# A minibinder for the TipAS antibiotic-recognition domain protein of Terricaulis silvestris

Target sequence: MSGGQARLMALVEKNYTAEQRQKMQQLPRQEELRINAGWDSLFEDIAKLGPDPDTRSAKAQELGKRAHALLKDFSQGDAGIFTSAVAMNRDIARDPDLARLRGQEYWPFIDKVLTDLKLIDRA

Starting binder: MKMTYEEAKEFVEENFEEAKEFVEELFRKNGLEPKSDEQILRVAEYFYYLIENGSYGQLAVARESLKDNEAIEEALDKFEEEQ

In silico complex, binder last:
Amino acid sequence: MSGGQARLMALVEKNYTAEQRQKMQQLPRQEELRINAGWDSLFEDIAKLGPDPDTRSAKAQELGKRAHALLKDFSQGDAGIFTSAVAMNRDIARDPDLARLRGQEYWPFIDKVLTDLKLIDRA
Amino acid sequence: MKMTYEEAKEFVEENFEEAKEFVEELFRKNGLEPKSDEQILRVAEYFYYLIENGSYGQLAVARESLKDNEAIEEALDKFEEEQ
């Protein structure tokens, strides 16, 4: 557990510059709460697809577009922050100790859908 | 999954030595020293809450409070008022 927290902080420093973190401080509190709730709702809907969901279905594309919108809102239109957020989630999801964190079990699904839709770059 | 603030406090208190090591290393990497065991508890509760609730954007923002002790205290006060 303790090694996981330190490793996560290292990922924050790896994936976000100090300037990006400072800009992220400007996200309004109401938007932050809405975005967090949006992720919770999205994860619930992905979970309903079962253990091996089809990443190419119309439903998967709908869910992926919701994830994309949340990432865009989170980044406040900053392409660098958007890219950093994607990289952060990729790093967390591939780490065996960190992949247990909220929603990270669904990141491979989200990643595949967004990549196939060409909304994010291939890893 | 999601951890309540009270659960984060209990976890930190039950694992204080581990939490202390985390906070001390975090401060040291930023040229800071914790003012007290109380501050250590508060920082651990704050960061562990964000980590366990998957608030990585907020965690990145919280990381910015580590520029000096005044910023840390302001961030802790704000977080605690929201709980």

The structures and binding effects described here come from computation, not measurement, and are best read as plausible estimates.

## The surface around target R21

The first mutant, E64I, was predicted to impair binding severely. In the starting design, E64 on the binder's fourth helix formed a salt bridge with target R21 and lay against Q22 and Q25. With isoleucine, no reliable complex emerged, perhaps because a hydrocarbon side chain cannot pair with arginine's charge.

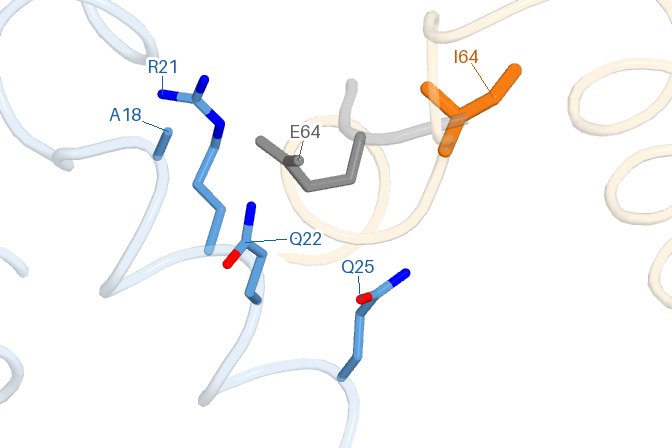
Binder change E64I, laid onto the earlier pose near target R21, Q22 and Q25, with the old side chain gray, the new one orange and target residues blue. In every panel, a dashed line is a polar contact in that particular model; only those that persist from model to model count as bonds in the text.

E64W also brought a large predicted loss of binding, leaving the binder's placement uncertain. Tryptophan can stack against arginine, but a bulky ring was apparently no substitute for the negative charge in this polar patch.

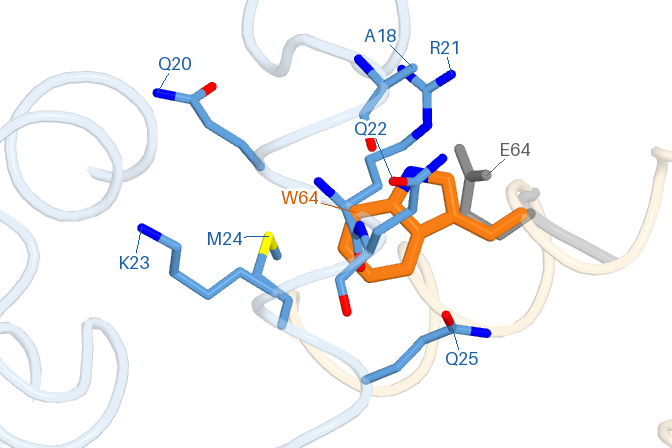
Binder E64W, laid onto the earlier pose beside target R21, Q22 and Q25.

With A60T, binding was expected to weaken sharply. The binder's alanine nestled against target Y16, R21 and M24, whereas the mutant had no dependable pose. Threonine branches close to the backbone and may have needed more room than was available.

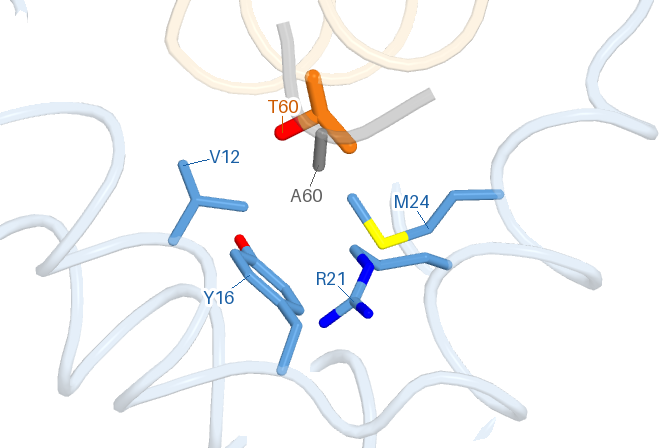
Binder A60T with target V12, Y16, R21 and M24.

## The contact with target M9

F22Y was predicted to impair binding greatly. On the binder's second helix, F22 covered target Q5, A6 and M9, and adding a hydroxyl left no convincing complex. That group may have crowded the site or lacked a hydrogen-bond partner.

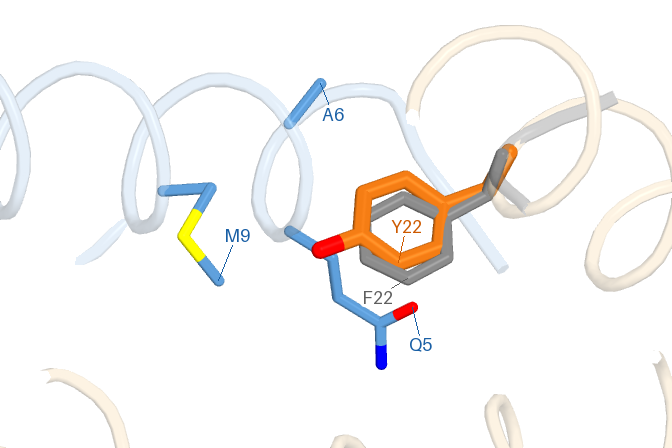
Binder F22Y next to target Q5, A6 and M9.

## The binder's fourth helix

A60P caused a steep fall in predicted binding. Alanine's fit against target Y16, R21 and M24 gave way to an uncertain pose. Proline lacks the backbone hydrogen that a helix needs, so it may have distorted this segment as well as crowding it.

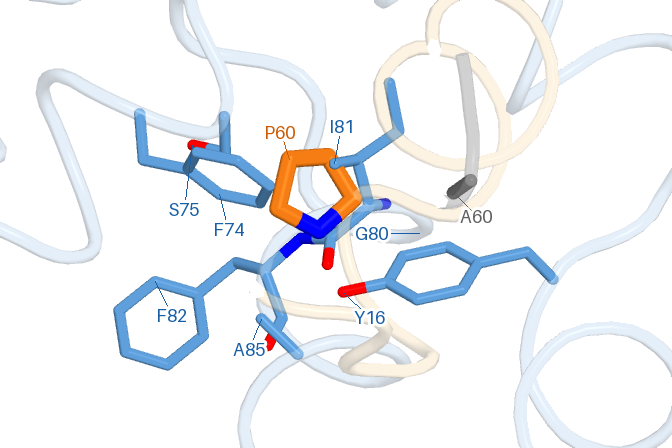
Binder A60P, laid onto the earlier pose, with target Y16, F74, I81 and F82.

Modelled binding was likewise much poorer with A60Q, which had no settled position on the target. Glutamine suits helices and does not branch near the backbone, so the simplest explanation for all three replacements was that they outgrew the space.

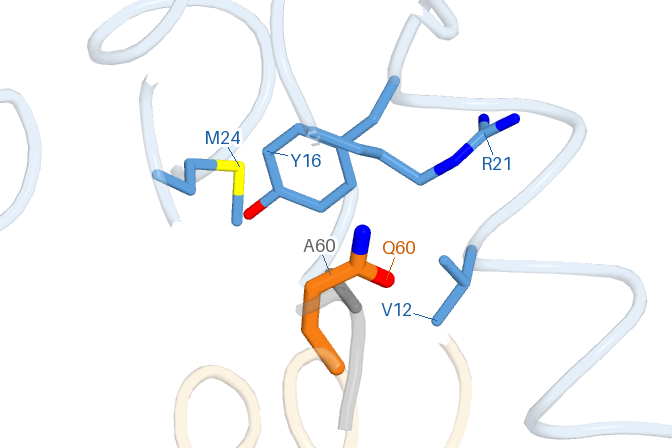
Binder A60Q among target V12, Y16, R21 and M24.

The combination Q58K/V61A/R63Y was predicted to improve binding and became the running best. Binder K58 made a salt bridge with target E32, where glutamine had made a hydrogen bond. A61 stayed against target M24 and Q25 and added a backbone hydrogen bond to Q25. Y63 gave up arginine's salt bridge with target E13, but removed a positive charge from beside target R21 and spread across M9, V12, E13 and R21.

Elsewhere, binder K29 now paired with target E13, and binder S65 hydrogen-bonded to target Q25. Better charge matching and a closer fit could both have helped, although no single change could be credited from this mutant.

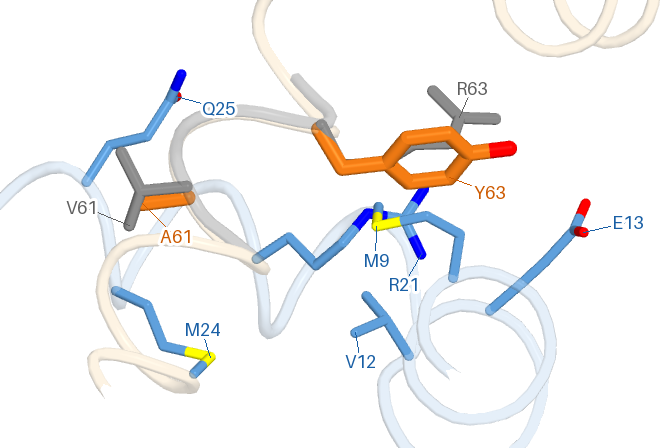
Binder R63Y and V61A with target M9, V12, E13, R21, M24 and Q25.

## The binder's third helix and its neighbors

Adding Q39L improved predicted binding again, and this mutant took over as the running best. Neither glutamine nor leucine at this third-helix position touched the target consistently, and binder L59 lost its contact with target V12. The contacts did not explain the gain.

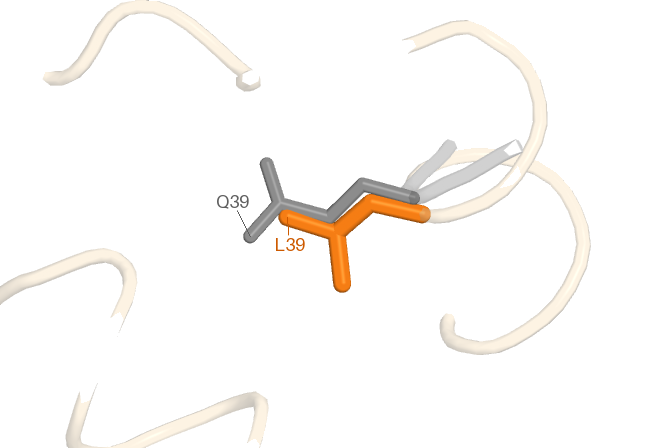
Binder Q39L, with no target residue near enough to be drawn.

N53E/G57R/Y63R was predicted to impair binding heavily and yielded no trustworthy pose. In the running best, binder N53 had a backbone hydrogen bond with target R102, G57 only grazed target M24 and F74, and Y63 hydrogen-bonded to target E13. Arginine at 57 may have been too large, while arginine at 63 restored a positive charge near target R21. The starting design had accommodated R63, however, so it was doubtful as the sole cause.

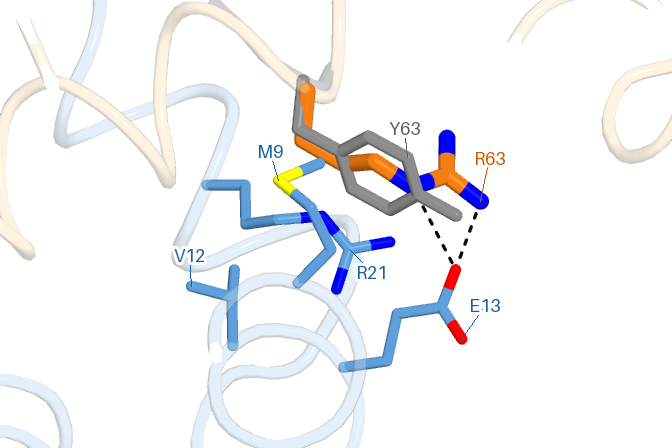
Binder Y63R facing target M9, V12, E13 and R21.

For N53D/K58R/Y63F, the computed loss of binding was also large, with no clear docking arrangement. Arginine at 58 kept the charge that paired with target E32, but phenylalanine at 63 lacked the hydroxyl to bond with target E13. Aspartate at 53 added a negative charge where the backbone had met target R102. Even these chemically modest changes were costly together, and their shares could not be separated.

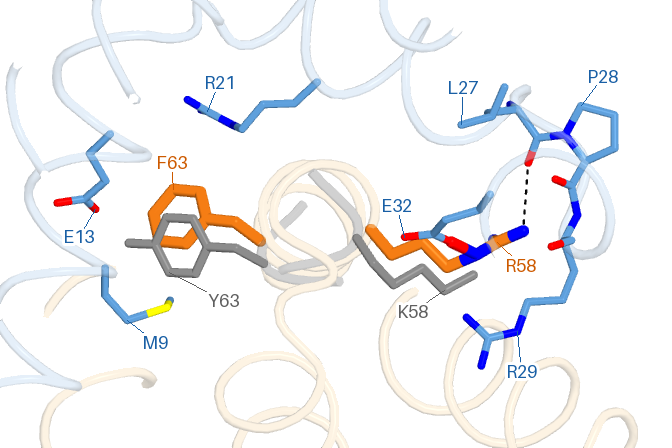
Binder Y63F and K58R with target M9, E13, R21, R29 and E32.

## The surface from target M24 to R29

Y48R/A61K/E82K was expected to bind far more weakly than the running best. Binder Y48 had rested on target M1, A61 on target M24 and Q25, and E82 had formed a salt bridge with target R29. The mutant could not be placed reliably. Plausible causes included repulsion between binder K82 and target R29, and a long lysine in alanine's small space.

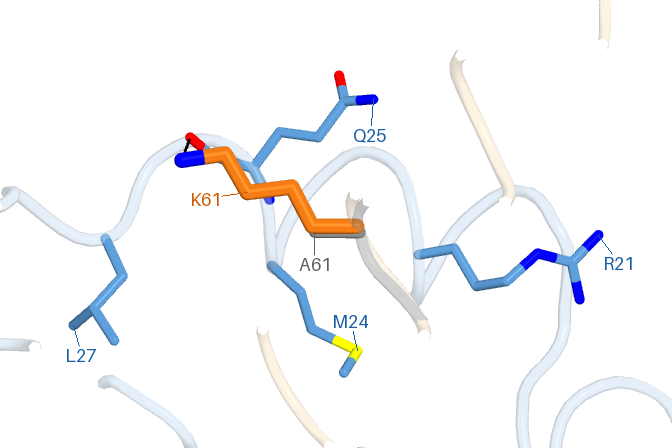
Binder A61K near target R21, M24, Q25 and L27.

Predicted binding dropped markedly with L26I/N53E/A61G, and the pose was again unresolved. Isoleucine reshaped a binder side chain lying on target M9, and glutamate replaced the asparagine near target R102. Glycine removed the methyl group facing target M24 and Q25 and may have loosened the helix. Every mutant altering N53 had fared badly, but always with other changes present.

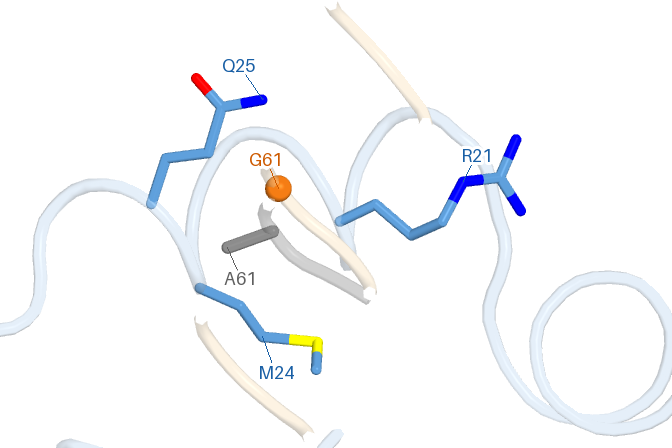
Binder A61G beside target R21, M24 and Q25.

## The surface from target L8 to Q25

Y56L was predicted to improve binding and joined the running best. Near the start of the binder's fourth helix, tyrosine had touched target L8, I92 and L101, while leucine retained only L8 and I92. A smaller, wholly nonpolar side chain may have fitted this hydrophobic patch more comfortably, despite reaching less of it.

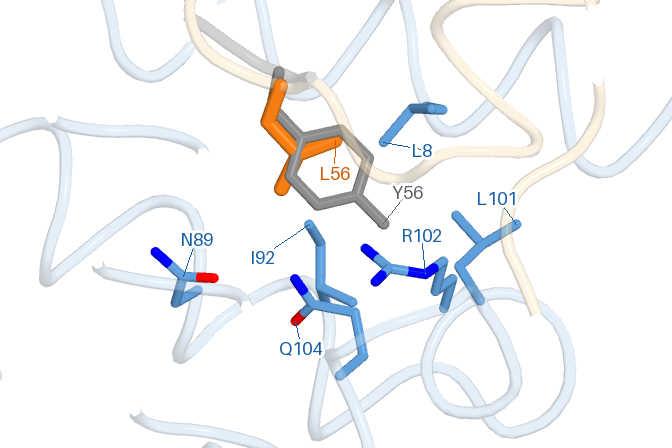
Binder Y56L with target L8, N89, I92 and L101.

The reversal A61V strongly impaired predicted binding. Valine still touched target M24 and Q25, but the backbone hydrogen bond to Q25 disappeared. Binder A60 lost contact with target M24, binder E64 no longer lay against target A18 or Q25, and binder K58 came near the like-charged target R29. The extra bulk seemed to shift the helix out of place. This single change showed that alanine mattered in the running best, and suggested that it had contributed to the earlier combined gain.

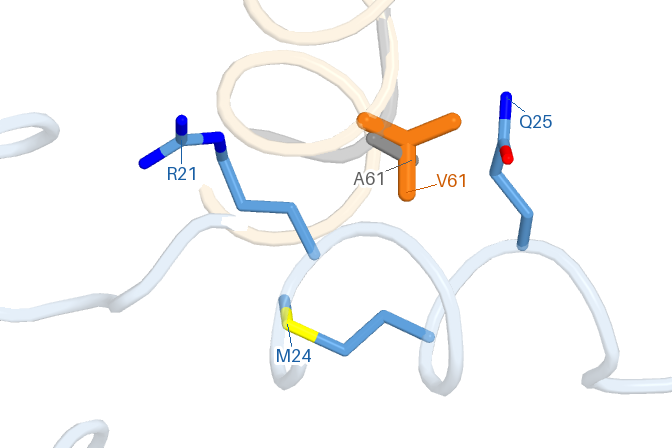
Binder A61V next to target R21, M24 and Q25.

A major loss of binding was predicted for E18Q/F22I/L56R, which produced no credible complex. By then, binder E18 made only slight contact with target S2, whereas F22 lay on target Q5 and M9, and L56 on target L8 and I92. Losing the aromatic ring or pushing a charge into the hydrophobic patch seemed likelier causes than neutralizing E18, though none was tested alone.

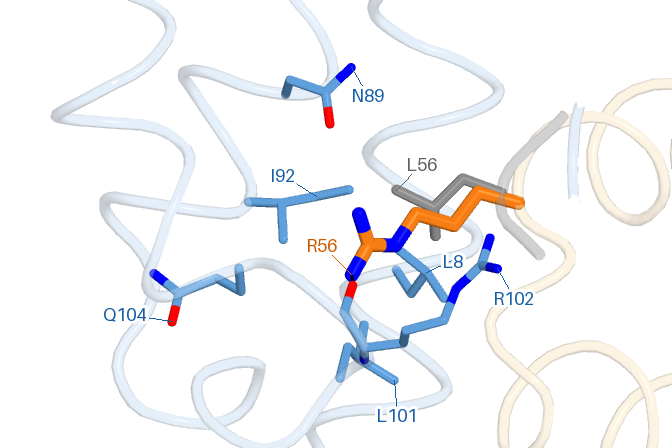
Binder L56R among target L8, N89, I92, L101 and R102.

L56I left predicted binding essentially unchanged, so leucine stayed. Isoleucine kept the contacts with target L8 and I92 and also reached M88. The patch appeared to accept either shape of medium-sized hydrocarbon, with no evident benefit from the added contact.

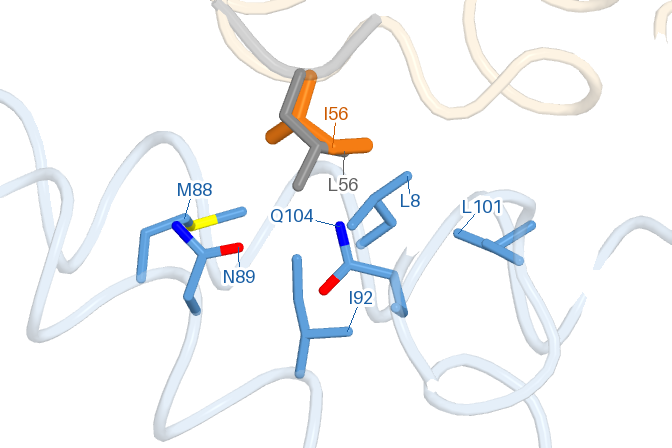
Binder L56I with target L8, M88, I92 and L101.

M1Y/G54Q/Y63G was predicted to impair binding drastically, with no well-defined pose. Binder M1 and G54, both in loops, had merely brushed target R102. Glycine at 63 removed the ring covering target M9, E13 and R21, along with its hydrogen bond to E13. That was a plausible cause, although glutamine at 54 might also have strained a loop that relied on glycine's flexibility.

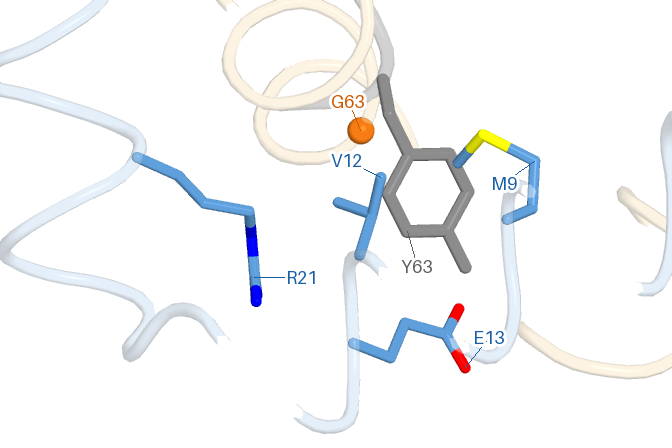
Binder Y63G near target M9, V12, E13 and R21.

## The whole interface

The best design overall carried Q39L/Y56L/Q58K/V61A/R63Y. It had a confidently modelled interface and was predicted to bind far better than the starting design.

Final binder: MKMTYEEAKEFVEENFEEAKEFVEELFRKNGLEPKSDELILRVAEYFYYLIENGSLGKLAAAYESLKDNEAIEEALDKFEEEQ

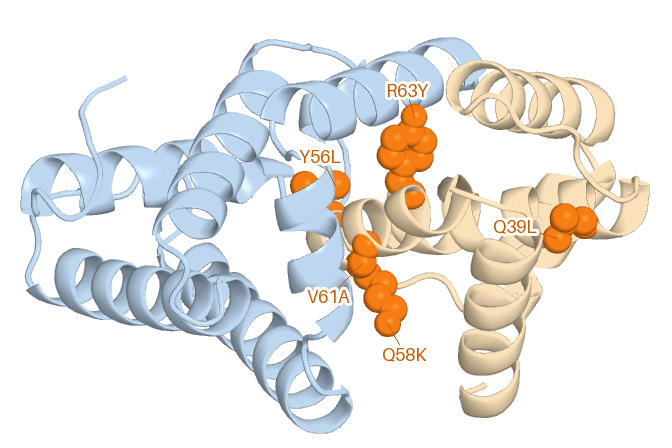
The final complex, with the target pale blue, the binder pale orange and side chains that differ from the start as orange spheres.

The predictions favored a binder whose fourth helix sat close against the target. That called for alanine at binder positions 60 and 61, facing target Y16, R21, M24 and Q25, and for leucine or isoleucine at 56, against target L8 and I92. Binder F22, L26, F47, I51 and L59 supplied nonpolar cover around target L8 and M9. Leucine was also preferred at binder position 39, for reasons the interface did not reveal.

Among the polar contacts, the clearest preference was for binder E64 opposite target R21. The favored design also paired binder K58 with target E32, binder K29 with target E13 and binder E82 with target R29, while binder Y63 combined packing with a hydrogen bond to target E13. Support for these was less direct, since none was changed alone.

The predictions argued against larger side chains at binder positions 60 and 61, hydrophobic replacements for E64 and a hydroxyl on F22. More tentatively, they disfavored positive charges facing the target's arginines or its hydrophobic patch.